# Substitutions in a nanobody against Replication initiator A

The target is the Replication initiator A N-terminal domain-containing protein from a Deltaproteobacteria bacterium.

Target sequence: MIRKKVLAPDRVRYTGKSFCFIPHRFLTGGFLEFLSQHELLVYFFLALASDRSGLSFYGDRTIYSMLGITKDEYLLARGNLINKDLIKYDGTLFQVLSLPQSIGR

Starting nanobody, numbered sequentially: DVQLVESGGGLVQPGGSLRLSCAYSGSIDDFNSTDWYRQAPGKERELVAGIFYNKKTGADSTNYADSVKGRFTISRDSAKNTVYLQMNSLKPEDTAVYYCNAAIYESGRWRKYWGQGTQVTVSS

The two are predicted to dock like this:
């Protein structure tokens, strides 16, 4: 049995003026198992880059270079995230979407 | 639970074709997606192609790794509960064990199922 205690009481984090989020349902809903490693990396970057509406606009080279994956790996991951209804992309603007309740059910 | 059985692998010369099958033990229409991965000796497993089934519209969408785009085609046959990977213009670098992977969202979470794999060898 693990008892939780604050290990560094003077370093407890809180949301500041600017933050991003990933809901706990991303874990409890099995999205970590659903997504490939490259899909998780791209999703994480886009969540970090997003504003309060989930919007961001980084270019392809910036994203795959920062993540240390190839262009082809990035493009495949991006396409799969779109198909899995986790993001939208219009060629310039990304939107990280609310987590789907039941994709195709 | 579902079981996935891959078949259709074999030895083929460069430029040849193979069609892989991923047969579901149950109804494929209950599942959200099927992906093909491959793993060459000494290399990491890599995603090759995926097919995603939108249960609300009945439409499929597909995606391919750039290295196979234009040569490989993924398709789904609901009547046979099978996903196919048609592989044309095969190259030695396509040599790998190919795995299918199915994903389903049920009871509030995603679950994934893997097949055991089928060997594809492209050699002159």
């Amino acid at each position: 049995m693990i008892r939780k205690k604050v290990l560094a009481p003077d370093r407890v984090r809180y949301t500041g003026k600017s933050f991003c989020f990933i809901p706990h349902r991303f874990l409890t809903g099995g999205f970590l198992e659903f997504l490939s490693q490259h899909e998780l990396l791209v999703y994480f970057f886009l969540a970090l880059a997003s504003d309060r509406s989930g919007l961001s606009f980084y270019g392809d080279r910036t994203i795959y270079s920062m993540l240390g994956i190839t262009k082809d790996e990035y493009l495949l991951a991006r396409g799969n995230l779109i198909n899995k209804d986790l993001i939208k992309y219009d060629g310039t603007l990304f939107q990280v979407l609310s987590l789907p309740q039941s994709i195709g059910r | 639970d579902v079981q996935l059985v891959e078949s259709g692998g074999g030895l083929v010369q460069p430029g040849g074709s193979l069609r892989l099958s991923c047969a579901y033990s149950g109804s494929i229409d209950d599942f959200n997606s099927t992906d093909w991965y491959r793993q060459a000796p000494g290399k990491e497993r890599e995603l090759v192609a995926g097919i995603f089934y939108n249960k609300k519209t009945g439409a499929d969408s597909t995606n391919y790794a750039d290295s196979v785009k234009g040569r490989f085609t993924i398709s789904r046959d609901s009547a046979k509960n099978t996903v196919y990977l048609q592989m044309n213009s095969l190259k030695p670098e396509d040599t790998a064990v190919y795995y299918c992977n199915a994903a389903i969202y049920e009871s509030g979470r995603w679950r994934k199922y893997w097949g055991q794999g089928t060997q594809v060898t492209v050699s002159s």

All structures and binding changes here are computed, not measured in the lab.

## K to R at position 55, I to V at position 104

Predicted outcome for this pair: a gain of affinity. In CDR2, K55 lies against target G104, whereas R55 packs on target R105 and hydrogen-bonds to its backbone. CDR3's V104 makes no steady contact. The pose shifts, bringing CDR1's N32 and S33 onto target F34. Either substitution could be responsible, and this mutant becomes the parent.

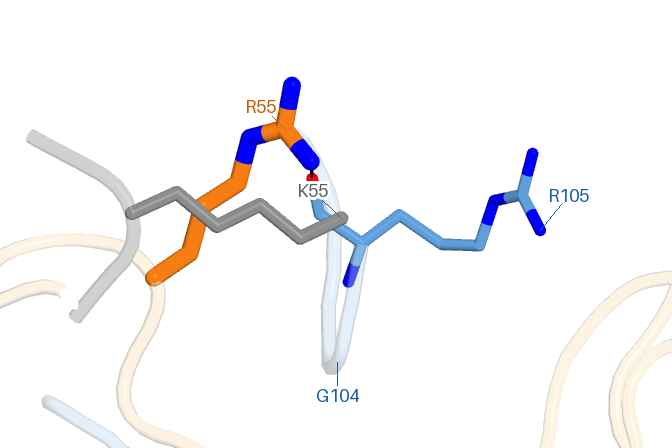
K to R at position 55 (old side chain gray, new orange) beside target G104 and R105 (blue). Dashes in these pictures mark polar contacts in a single prediction; the text counts only contacts that most of the models share.

## N to D at position 32, E to F at position 106

These changes badly hurt predicted binding, and no reliable pose emerges. Binder N32 touches target F34 and hydrogen-bonds to the backbone of target G104, while CDR3's E106 has no steady partner. Aspartate's inability to donate a side-chain hydrogen bond may matter.

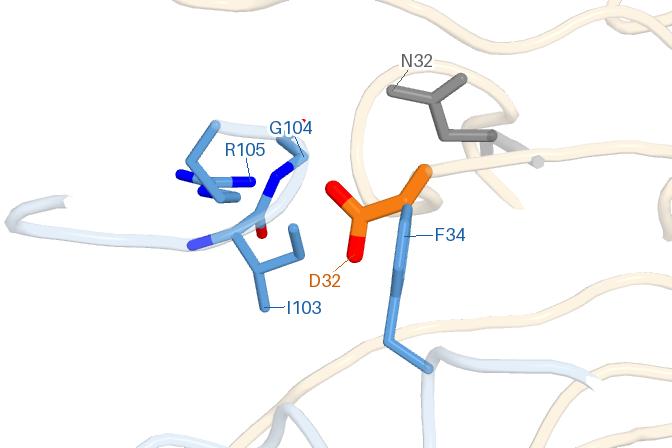
N to D at position 32, overlaid on the parent's pose near target F34 and G104.

## D to A at position 30, K to R at position 56

This pair is expected to weaken the complex greatly. Alanine removes the salt bridge from CDR1's D30 to target R105, and CDR2's K56 has no steady contact to lose. Without a trustworthy pose, the cause stays open.

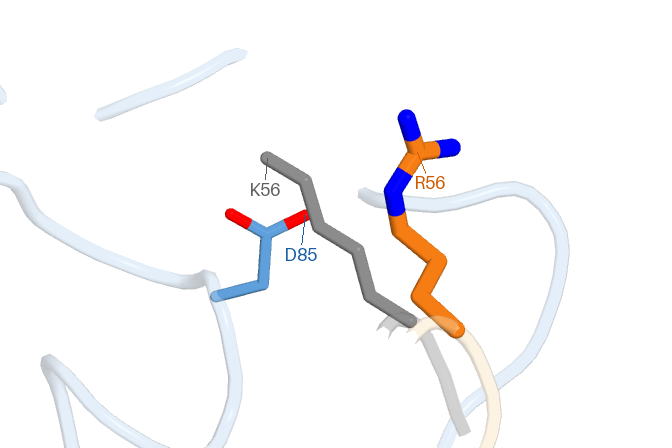
K to R at position 56, overlaid on the parent's pose near target D85.

## R to D at position 111

Introducing this CDR3 charge reversal lowers predicted affinity. Neither side chain holds the target, so the effect seems indirect: the pose shifts, binder N32 loses target F34 and G104, and binder S33 loses its hydrogen bond to target K84.

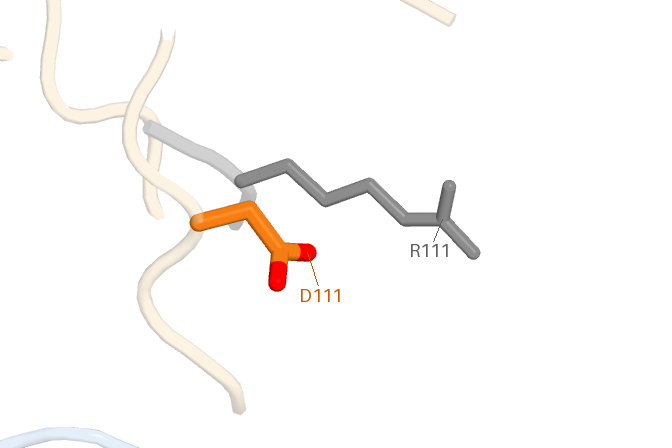
R to D at position 111, with the parent overlaid on the new pose.

## Y to F at position 53

Modelled with the target, this CDR2 mutant looks like a stronger binder and becomes the parent. Neither ring makes steady contact, so there is no direct explanation, although framework N63 regains a hydrogen bond to the backbone of target L76.

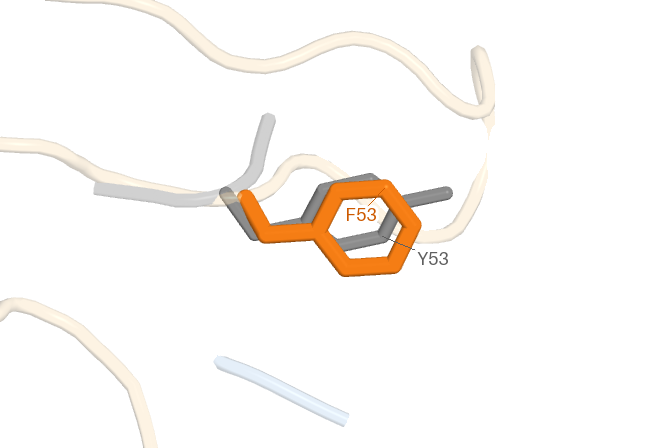
Y to F at position 53, with no target residue close enough to draw.

## D to A at position 30, E to F at position 106

The prediction here is higher affinity, making this the parent. Binder D30's salt bridge to target R105 disappears, and neither new side chain makes steady contact. Instead, binder Y105 hydrogen-bonds to target R105 and binder W110 adds contact with target E33. Both substitutions appeared in much weaker predictions, which casts suspicion on their earlier partners at positions 32 and 56.

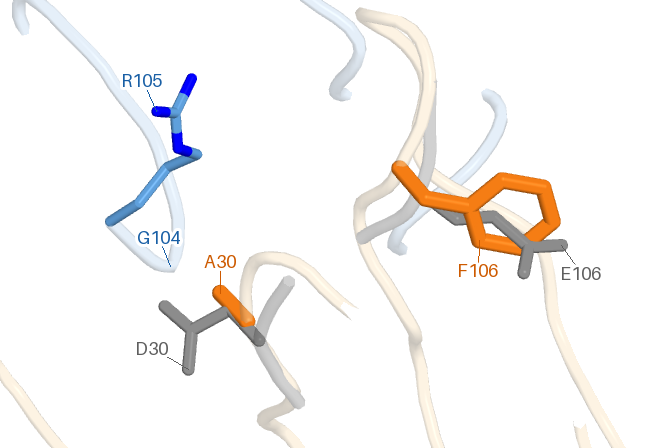
D to A at position 30 and E to F at position 106, with target G104 and R105.

## Y to F at position 105

This CDR3 change severely hurts predicted binding, leaving no dependable pose. Binder Y105 packs against target R105 and hydrogen-bonds to it. Phenylalanine lacks only the hydroxyl, so that group probably matters.

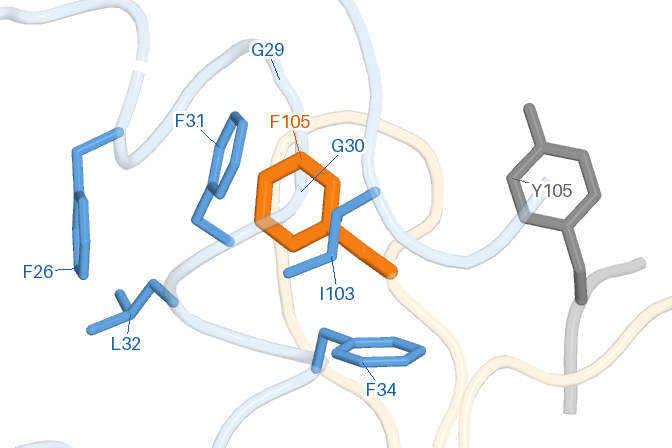
Y to F at position 105, overlaid on the parent's pose near target F31 and F34.

## F to L at position 52, Y to R at position 105

Expect a much weaker complex from this pair, which has no convincing pose. CDR2's F52 rests on target F34, N83 and K84, a patch leucine may cover less well. Arginine in place of binder Y105 could also repel target R105.

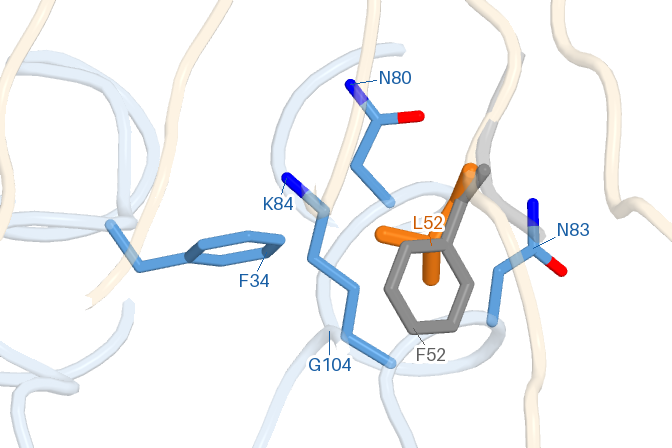
F to L at position 52, overlaid on the parent's pose near target F34, N83 and K84.

## W to F at position 110, K to R at position 112

Introducing these CDR3 substitutions sharply reduces predicted affinity. Binder W110 spans target G30, E33, F34, G104 and R105 and hydrogen-bonds to the backbone of I103. The smaller F110 touches only F34, I103 and R105, without that bond. Binder R112 keeps lysine's hydrogen bond to the target F34 backbone and adds one to L35, but approaches the like-charged K84.

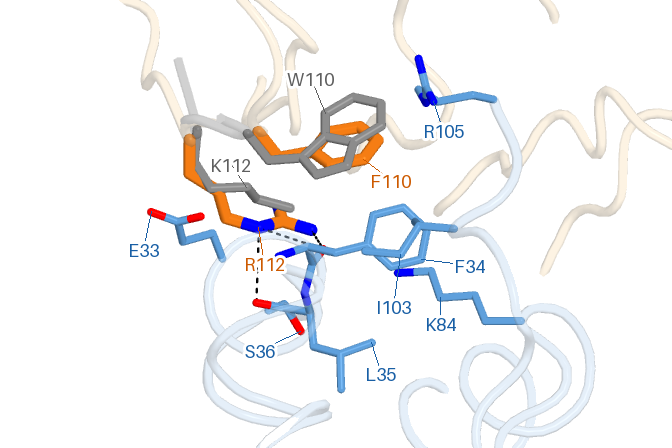
W to F at position 110 and K to R at position 112, with target F34, K84 and I103.

## N to D at position 32, F to A at position 106

This mutant models as a weaker binder. Its D32 loses asparagine's hold on target F34 and G104, and the hydrogen bonds to target K84 and R105 from binder S33 and Y105 go too. Position 106 has no steady contact either way, so aspartate is the likelier cause.

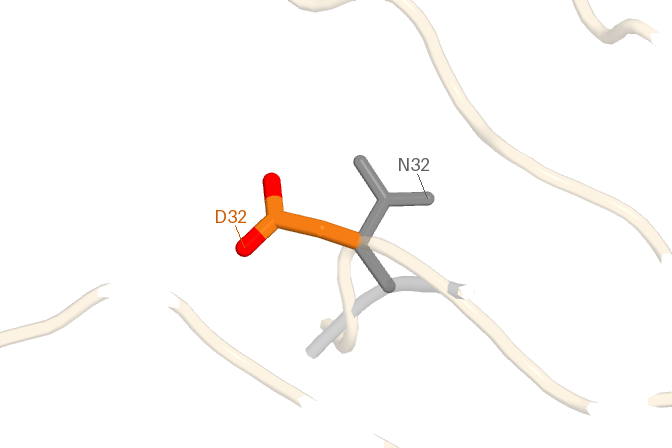
N to D at position 32, with the parent overlaid on the new pose.

## R to K at position 55

Predicted outcome of this reversion: a large loss of affinity. Binder R55 lies against target R105, but lysine only grazes target G104, and binder N32 loses its contacts. Arginine's flat guanidinium group may pack better here despite the like charges.

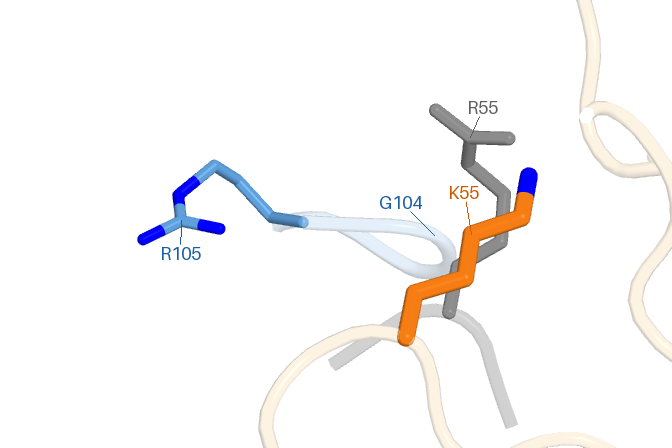
R to K at position 55 beside target G104 and R105.

## W to F at position 110

Alone, this change badly hurts modelled binding and yields no reliable pose, so the earlier loss need not involve position 112. Phenylalanine lacks tryptophan's breadth and its ring NH, the likely donor to the target I103 backbone.

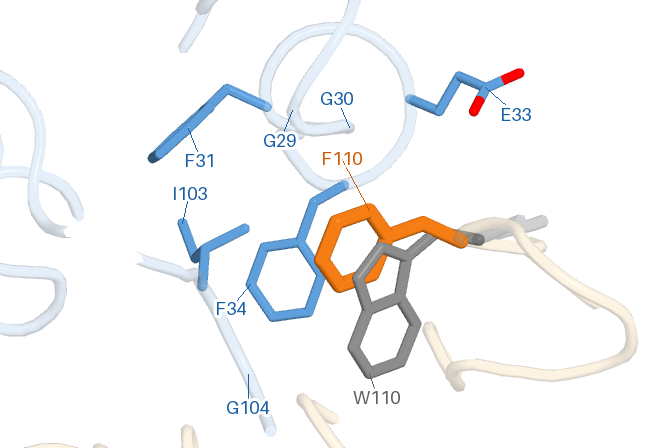
W to F at position 110, overlaid on the parent's pose near target F34 and I103.

## K to G at position 56

This substitution is expected to weaken the complex considerably. Binder K56 only brushes target Q101, and glycine only brushes target R105, which explains little. Binder N32 loses target F34 and G104, suggesting an indirect effect on the loops.

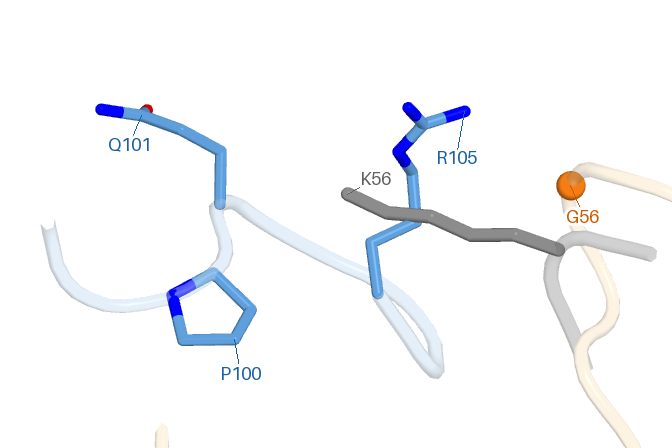
K to G at position 56 near target Q101 and R105.

## A to I at position 103, Y to E at position 105

Together these greatly reduce predicted affinity, with no credible pose. CDR3's A103 sits against target F34, where isoleucine may be too bulky. Glutamate could pair with target R105 but gives up tyrosine's ring and hydroxyl.

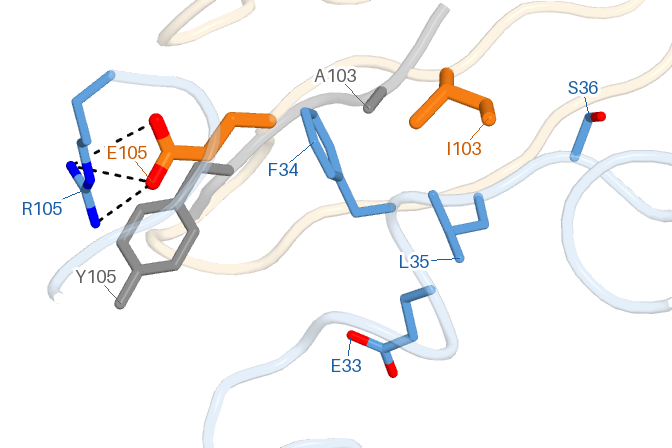
A to I at position 103 and Y to E at position 105, with target F34 and R105.

## N to I at position 32, K to R at position 56

In the model, this mutant is a far weaker binder with an uncertain pose. Isoleucine cannot reproduce binder N32's hydrogen bond to target G104. Arginine at the peripheral position 56 also featured in an earlier large drop, so either could be responsible.

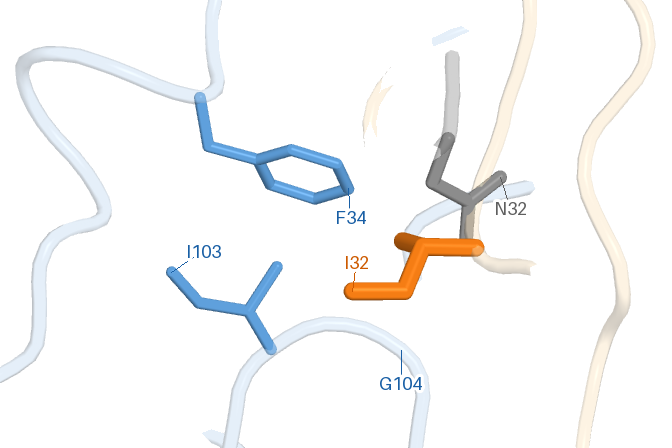
N to I at position 32 beside target F34 and G104.

## S to W at position 33

The prediction for this substitution is a steep loss of affinity. Binder S33 touches target F34 and hydrogen-bonds to K84. Tryptophan contacts target F34 and S36, but gives up the K84 bond and displaces binder K112's bond to the F34 backbone. The site probably suits a small residue.

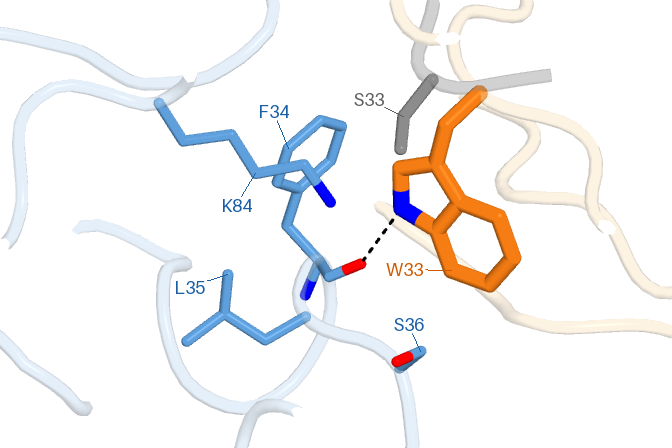
S to W at position 33 among target F34, S36 and K84.

## F to Y at position 52, K to W at position 112

These changes strongly hurt predicted binding, and no firm pose is found. Tyrosine adds a hydroxyl where binder F52 meets target F34, N83 and K84, while tryptophan puts bulk where binder K112 bonds to the target F34 backbone. Their effects cannot be separated.

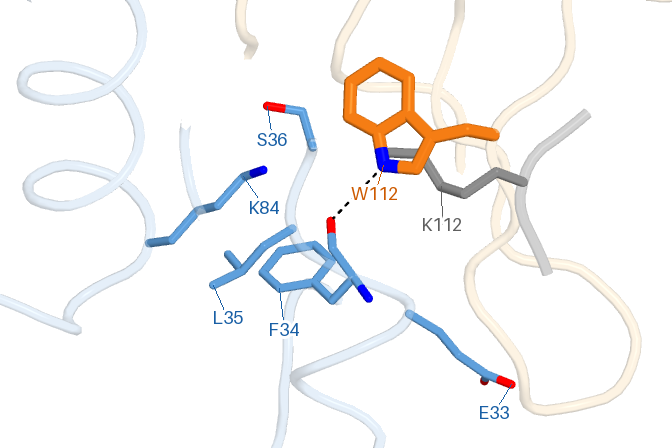
K to W at position 112 near target E33 and F34.

## W to Y at position 110

This substitution is expected to weaken the complex greatly, again without a reliable pose. Tyrosine can donate a hydrogen bond, but apparently cannot match binder W110's shape and reach between target F34 and I103.

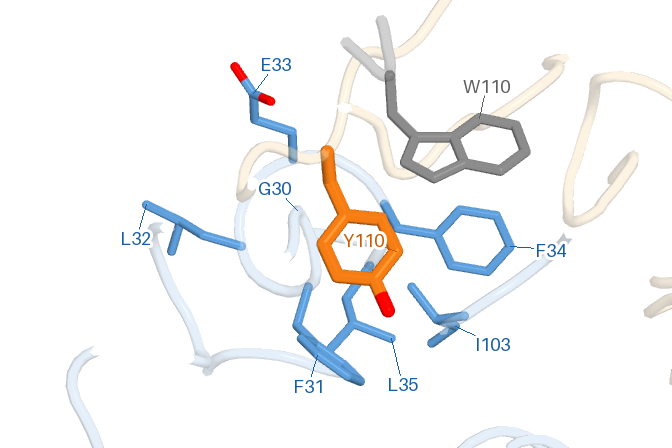
W to Y at position 110, overlaid on the parent's pose near target F34 and I103.

## What this target wants from a binder

The best design carries A30, F53, R55, V104 and F106, and is predicted to bind far better than the start, with a confidently modelled interface.

Final sequence: DVQLVESGGGLVQPGGSLRLSCAYSGSIDAFNSTDWYRQAPGKERELVAGIFFNRKTGADSTNYADSVKGRFTISRDSAKNTVYLQMNSLKPEDTAVYYCNAAVYFSGRWRKYWGQGTQVTVSS

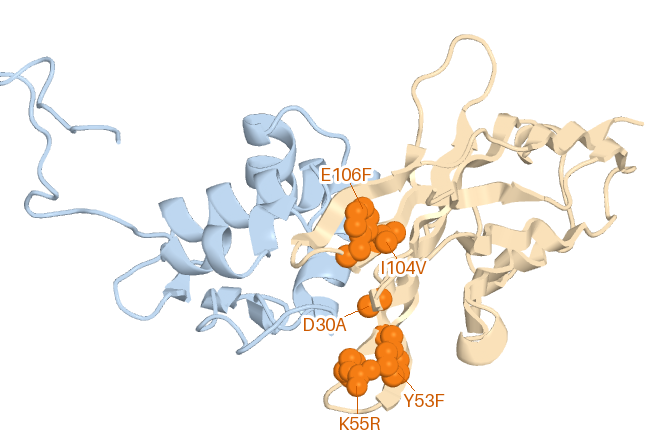
The final complex, with the target pale blue, the binder pale orange and substituted side chains as orange spheres.

The predictions favor surrounding target F34 and gripping the target's I103 to R105 tail. On the binder, that means tryptophan at 110, tyrosine at 105, arginine at 55 and a small polar residue at 33. Binder N32, F52, A103 and K112 also meet target F34 and look worth keeping, though they were only changed in pairs. The binder's L47, S61 and N63 cover the target helix from L76 to N83, and its R109 pairs with target E33, all untested by substitution.

The predictions disfavor smaller rings at binder position 110, losing the hydroxyl at 105, bulk at 33 and probably aspartate at 32. Positions with little contact still need care: phenylalanine at 53 improves predicted binding, while glycine at 56 and aspartate at 111 weaken it.